Mutating a minibinder against a Bacillota cyclase

The target is a cyclase from Bacillota, possibly a single domain of the protein. Its site is made mostly of helices and loops, and mixes nonpolar side chains with polar and charged ones.

Target sequence: MKIDLSFKVEKTILDETLGALKQGDKNIEKAGHIGTHFDVMNKEFSLENIITNGKVFDISHIKTRQIEVEDLDLSTVQENDFVMFYSGILKEHKYGTKEYFSTYTELSDELINYLIDKKVSFIGVDMAGAKKPDDHLRIDQYCADRGVFIIENLNNLDLLLKETSGKPFTVYTFPVNMGGFSGLPCRVVAEL

Starting minibinder, 63 residues: SLDLDAKTRERLEQYLAVVRQMLIEAGHDPNDPHALEPDADDAPDTKDLYRRKRAVEAVLARR

Computed backbone of the complex, before any changes:
Amino acid sequence: MKIDLSFKVEKTILDETLGALKQGDKNIEKAGHIGTHFDVMNKEFSLENIITNGKVFDISHIKTRQIEVEDLDLSTVQENDFVMFYSGILKEHKYGTKEYFSTYTELSDELINYLIDKKVSFIGVDMAGAKKPDDHLRIDQYCADRGVFIIENLNNLDLLLKETSGKPFTVYTFPVNMGGFSGLPCRVVAEL
Amino acid sequence: SLDLDAKTRERLEQYLAVVRQMLIEAGHDPNDPHALEPDADDAPDTKDLYRRKRAVEAVLARR
């Protein structure tokens, strides 16, 4: 069984992205942060991370504080895992709305450092980021500098939680190969 | 017609989604009220993104 964890990027969102860019505009390097995407920053996607072991955790019951290590059973997390956090924000707010960008749950620095110390490949969220907007750029760069990359705006994590029920699954991750961009649109597929 | 107005509104909302994302990746909160008062150190591209966001929001607020 395959579950697509990616948003479909419709032609209209691409049209608006291109229309927002002006010739010589430095914002062009940010144009890859659309839909489901890989926060590559100033690094490169490693082909060794195309296939990873997936772990998904439900954090949707915690909405008023950061997610801590103690909130989760991370005993199964291993090196080169794709570790995903389901917030459930998409059940309340559509992708791209004002509320989508302002009401999501943060992962604590302690949790993120735990995952970095485990040398996971990816931290995935069904949110606009692992931190709120004013701390977003810091955490994306912090992780990338340590070889652990954030993948944002994942979809269907509720279905993934239901279908895996704690069983192992495989994740296929294919960013678009675009040079000079800090974010890469990315197809993410779970295989159960 | 209503279909054209609805399509135009949908496209403007998608444009806002793009601009909000670009502001976040530039290190800014697109919903912060202080974003209406860019300081001297803000890059010109960032100031332009906020300007465009406010213009589209004003259009969407009409009808």

All structures and binding outcomes here are computer predictions, not measurements. Each mutant is made from the running best, initially the starting design, which the model cannot place on the target with confidence.

1. What happens with R20P in the binder's first helix and L49M in its second? Neither original residue has reliable contacts yet. Result: predicted binding is reduced, and the starting design stays. The placement is still uncertain, so contacts offer no explanation. Proline may disrupt the helix, but the two mutations cannot be judged separately.

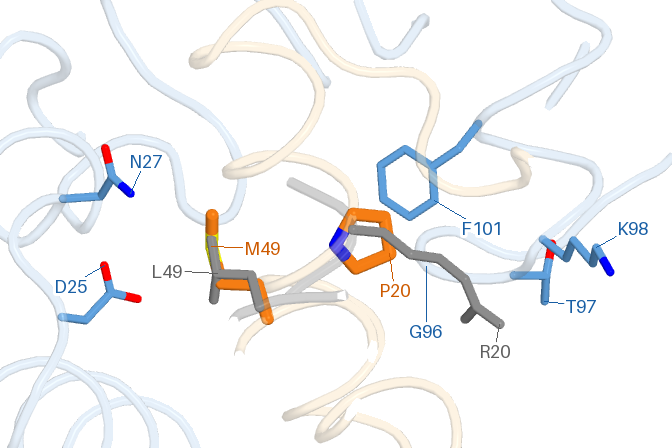
R20P and L49M near target Asn27, Gly96 and Phe101, with old side chains gray, new ones orange and target residues blue. Only one of the repeated predictions is pictured each time, with dashes for its possible hydrogen bonds; the text follows the consensus of the predictions, so the two can differ.

2. Does I24F, in the first helix, make a difference? Ile24 has no dependable partners. Result: predicted binding is improved, and this becomes the running best. Phe24 lies against target Phe101, Tyr104, Ala128, Gly129, Pro133 and His136, and its backbone hydrogen-bonds to His136. The ring probably anchors the binder in this largely aromatic and nonpolar pocket.

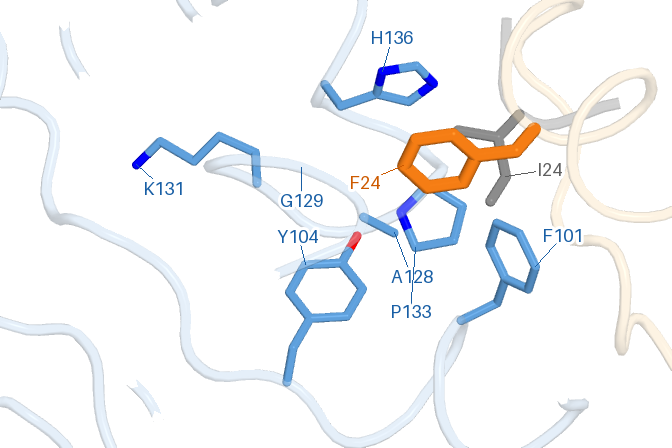
I24F with target Phe101, Tyr104, Pro133 and His136.

3. What does lengthening an acid with D48E do? Asp48, in the second helix, only grazes target Lys22. Result: predicted binding is essentially unchanged, and Asp48 stays. Glu48 finds no lasting partner, so the extra reach seems to offer nothing.

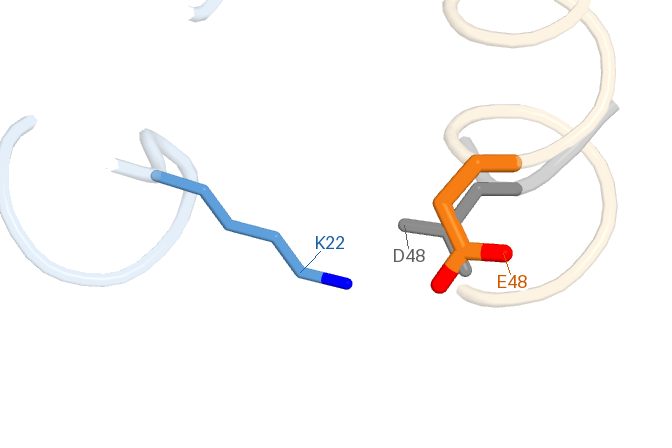
D48E beside target Lys22.

4. How does Q14G, which removes a first-helix side chain, fare? Gln14 hydrogen-bonds to target Thr12 and rests on Ile13. Result: the mutation is predicted to be harmless, but is not kept. Gly14 just brushes target Ile13, and several contacts shift elsewhere. The glutamine's interactions appear dispensable.

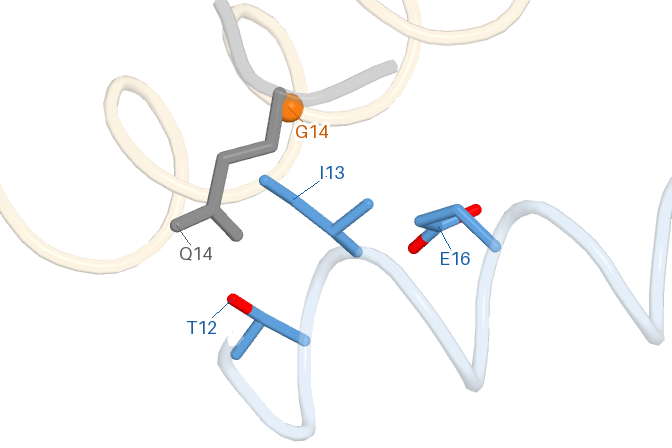
Q14G with target Thr12, Ile13 and Glu16.

5. What follows from Q21S in the first helix? Gln21 presses against target His33, Ile34 and Phe101 and hydrogen-bonds to Tyr95 and Asn153. Result: the mutation is predicted to be helpful and is carried forward. Ser21 makes only faint contact with target Ile34, Tyr95 and Phe101, so contacts alone do not explain the gain. Perhaps the smaller side chain relieves crowding.

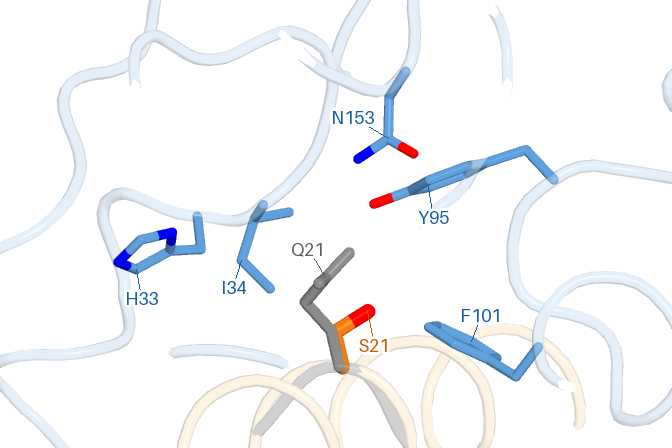
Q21S among target His33, Ile34, Tyr95, Phe101 and Asn153.

6. What if E25G and R52F remove a charge from each helix? Glu25 touches target Lys30 and hydrogen-bonds to His33, close to the acidic Asp39, Asp140 and Glu152. Arg52 hydrogen-bonds to the backbone of target Ala20 and lies against the positive Lys22. Result: predicted binding is greatly improved, and both mutations join the running best. Gly25 skims target His33, His136 and Leu137, while Phe52 settles on Thr17, Ala20 and Leu21. Among other shifts, binder Tyr15 gains a hydrogen bond to target Glu16, and binder Val18 meets target Ile34. Less charge repulsion and better nonpolar packing are both plausible causes, though their shares are unknown.

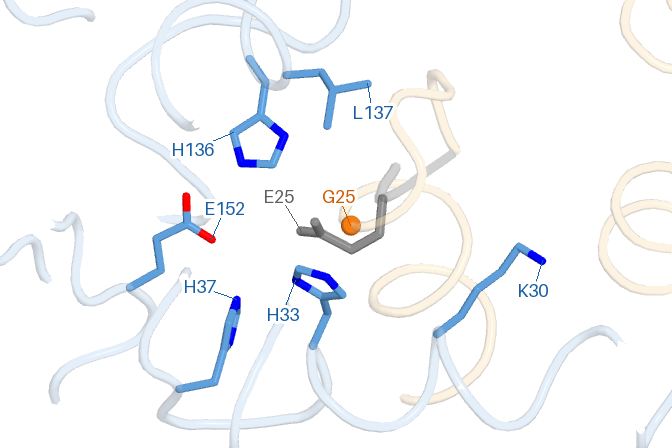
E25G with target Lys30, His33, His136, Leu137 and Glu152.

7. How does the site respond to A26E? Ala26, in the first helix, sits against target Lys30. Result: predicted binding is reduced, so alanine stays. Glu26 still touches that lysine but forms no salt bridge. A larger, charged group may lose contact with water here without compensation.

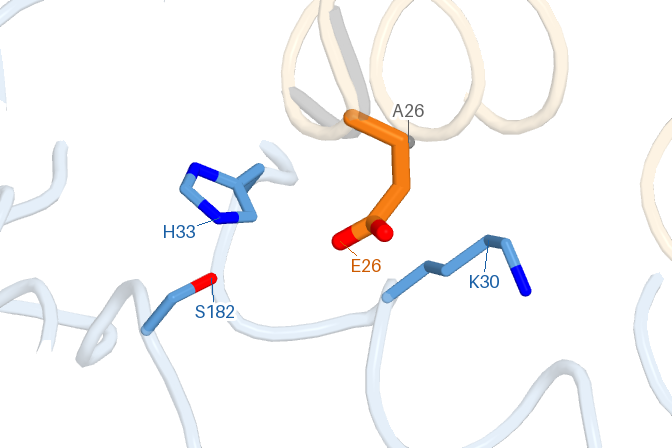
A26E near target Lys30, His33 and Ser182.

8. What does D48E do in the present running best? Asp48 now contacts target Leu21, Lys22 and Gln23, hydrogen-bonding to the backbone of the last two. Result: predicted binding is about unchanged, and the mutation is left out. Glu48 makes the same contacts, suggesting that either acid suits this loop.

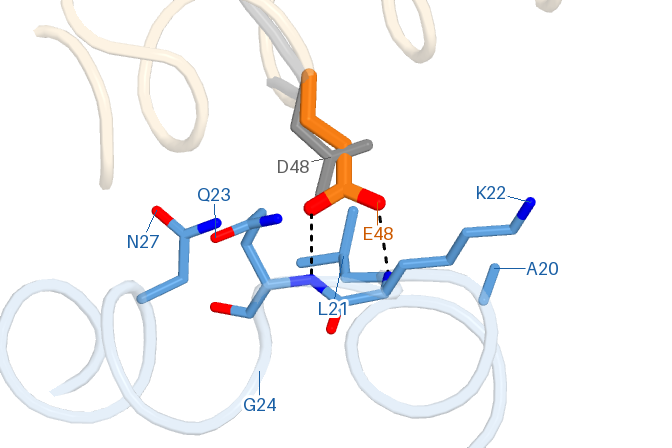
D48E with target Leu21, Lys22 and Gln23.

9. What about pairing E10D with A26E in the first helix? Glu10 has no stable target partner, and Ala26 touches target Lys30. Result: the pair is predicted to be harmful and is dropped. Asp10 also lacks a partner, while Glu26 remains against the lysine. A26E is the likely cause, since it gives a similar outcome alone.

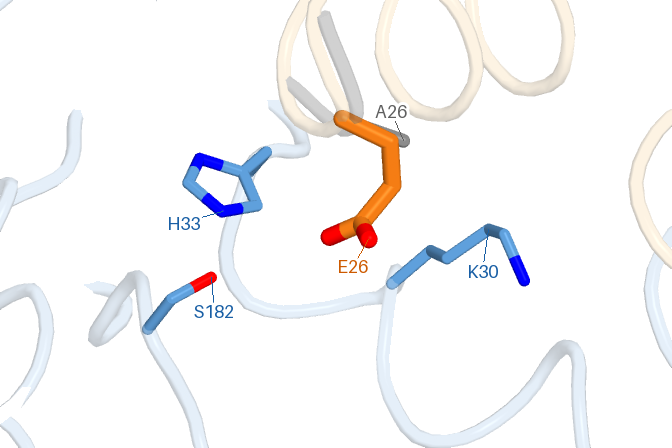
A26E beside target Lys30, His33 and Ser182.

10. How do Q14N and M22W act together in the first helix? Gln14 touches target Ile13, and Met22 nestles among target Leu18, Asn27, Lys30 and Ile34. Result: predicted binding is sharply reduced, and neither is kept. Asn14 adds a hydrogen bond to target Thr12. Trp22 trades target Leu18 and Ile34 for Thr17, Ala20, Leu21 and Ala31, while binder Tyr15 loses its hydrogen bond to target Glu16. The bulky ring may push the helix out of position, although its effect is not isolated.

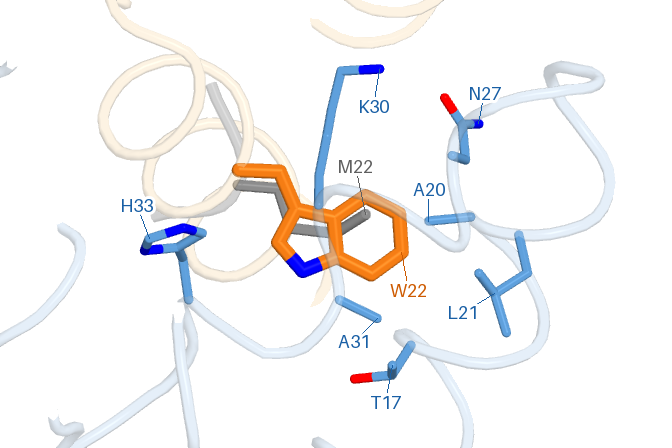
M22W among target Thr17, Ala20, Leu21, Asn27, Lys30 and Ala31.

11. Does Q14G matter now that Gln14 touches only target Ile13? Result: predicted binding is again virtually unchanged, and Gln14 stays. Gly14 hardly reaches the isoleucine, which suggests that this contact contributes little.

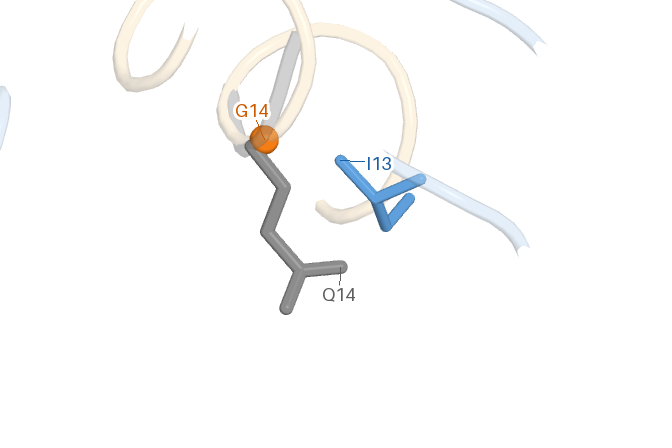
Q14G next to target Ile13.

12. What is the effect of L49T in the second helix? Leu49 lies against target Leu21, Asn27 and Lys30. Result: the mutation is predicted to be very harmful and is discarded. Thr49 only grazes target Asn27, and binder Asp48 loses its contacts with target Leu21 and Lys22. Threonine is probably too short and polar to fill the space and support its neighbor.

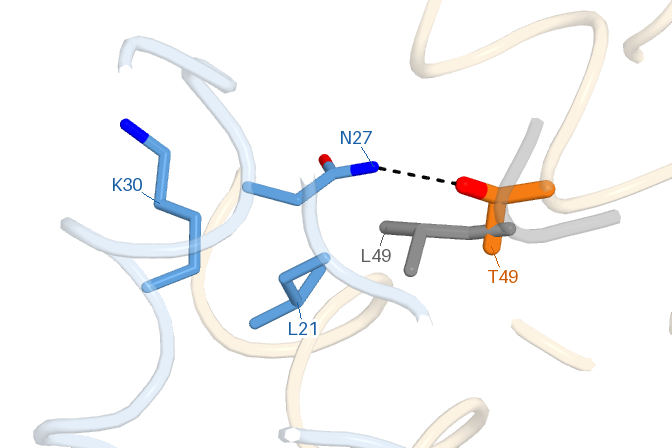
L49T with target Leu21, Asn27 and Lys30.

13. What comes of neutralizing a binder loop residue with D42N? Asp42 has no persistent contact with the target. Result: predicted binding is effectively unchanged, and the running best stands. Asn42 has no partner either, so this charge seems unimportant to the interface.

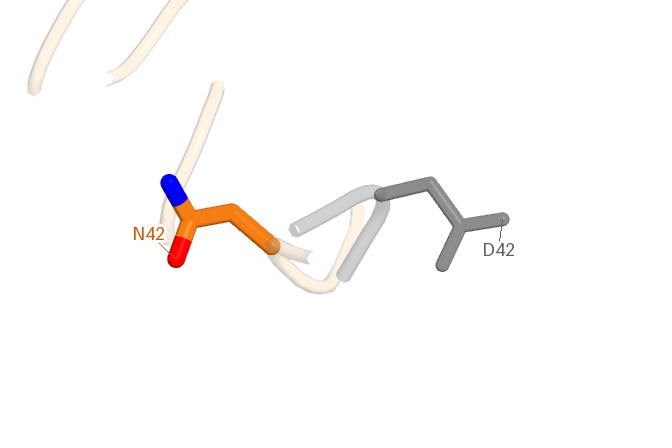
D42N, with no target residue near enough to draw.

14. And what of E13Q, which removes a charge from the first helix? Glu13 does not steadily engage the target. Result: the swap is predicted to be harmless, though it is not adopted. Gln13 likewise stays out of the interface, which probably explains the lack of effect.

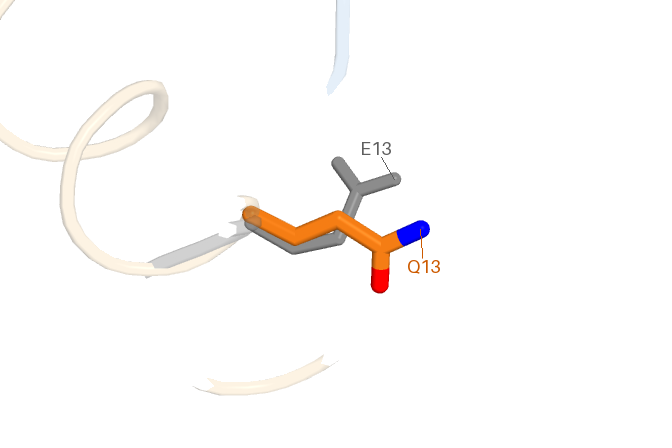
E13Q, with no target residue within drawing range.

15. How does a small polar residue fare with M22S? Met22 contacts target Leu18, Asn27, Lys30 and Ile34. Result: predicted binding is greatly reduced, and methionine stays. Ser22 reaches only target Lys30, while binder Tyr15 and Asp45 lose their hydrogen bonds to target Glu16 and Asn27, respectively. Taken with the tryptophan mutant, this suggests a space that needs filling by a flexible, medium-sized nonpolar chain.

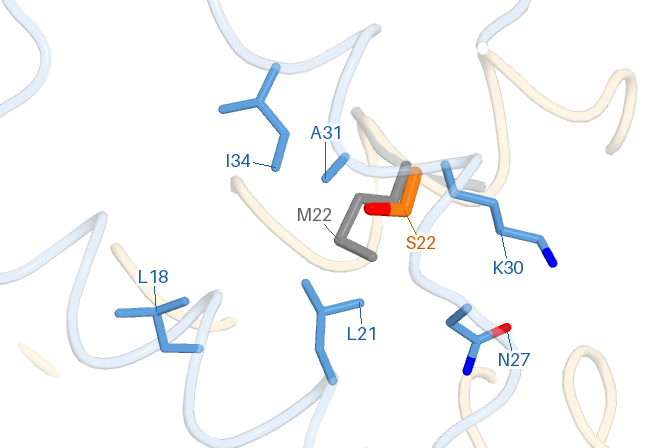
M22S among target Leu18, Asn27, Lys30 and Ile34.

16. What does L49S do where Leu49 meets target Leu21, Asn27 and Lys30? Result: the mutation is predicted to be severely harmful, so leucine is retained. The binder can no longer be placed reliably, leaving no contacts to interpret. As with threonine, the loss of nonpolar bulk is the likely reason.

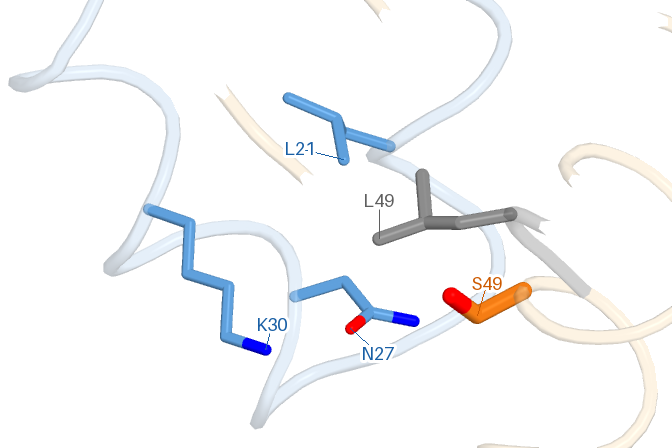
L49S near target Leu21, Asn27 and Lys30.

17. What happens when F24L and D45L put a leucine in each helix? Phe24 occupies the pocket around target Phe101, Tyr104 and His136. Asp45 touches target Lys26, forms a salt bridge with Lys30 and hydrogen-bonds through its backbone to Asn27. Result: predicted binding is reduced, and both mutations are dropped. Leu24 stays in the pocket but misses target Tyr104 and Gly129. Leu45 gains packing against target Gln23 and Asn27 but gives up the salt bridge. Either loss, or both, could be responsible.

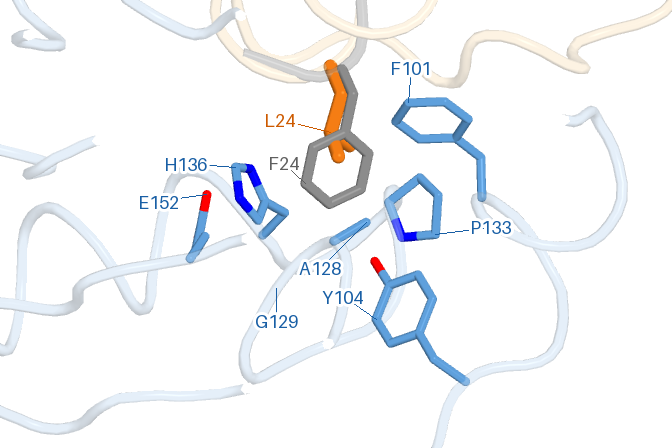
F24L with target Phe101, Tyr104, Gly129, Pro133 and His136.

The best design overall is mutant 6, carrying Q21S, I24F, E25G and R52F. Its predicted binding is greatly improved over the start, and its interface is modelled with confidence.

Final sequence: SLDLDAKTRERLEQYLAVVRSMLFGAGHDPNDPHALEPDADDAPDTKDLYRFKRAVEAVLARR

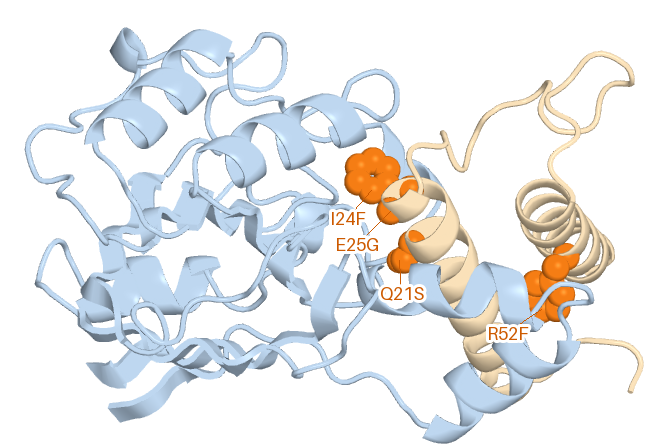
The final complex, with the target pale blue, the binder pale orange and side chains that differ from the start as orange spheres.

Against this target, the predictions favor well-fitted nonpolar side chains on both binder helices. Phe24 supplies an aromatic ring for the pocket around target Phe101 and Tyr104. Met22 fits a flexible chain against target Leu18 and Ile34, and Leu49 provides aliphatic bulk beside target Leu21. Phe52 extends that packing, although its benefit is seen only together with Gly25.

Around these anchors, the predictions favor small residues at binder positions 21 and 26, and probably 25. In the final model, Ser21 hydrogen-bonds to target Tyr95. Either acid serves at binder position 48, and the salt bridge from Asp45 to target Lys30 may be worth keeping. Binder positions 13, 14 and 42 tolerate the single mutations tried.

The predictions argue against small polar residues at binder positions 22 and 49, and against glutamate at 26. Less certainly, because the evidence comes from paired mutations, they also disfavor tryptophan at 22, proline at 20, and charges at 25 and 52 that face like charges on the target.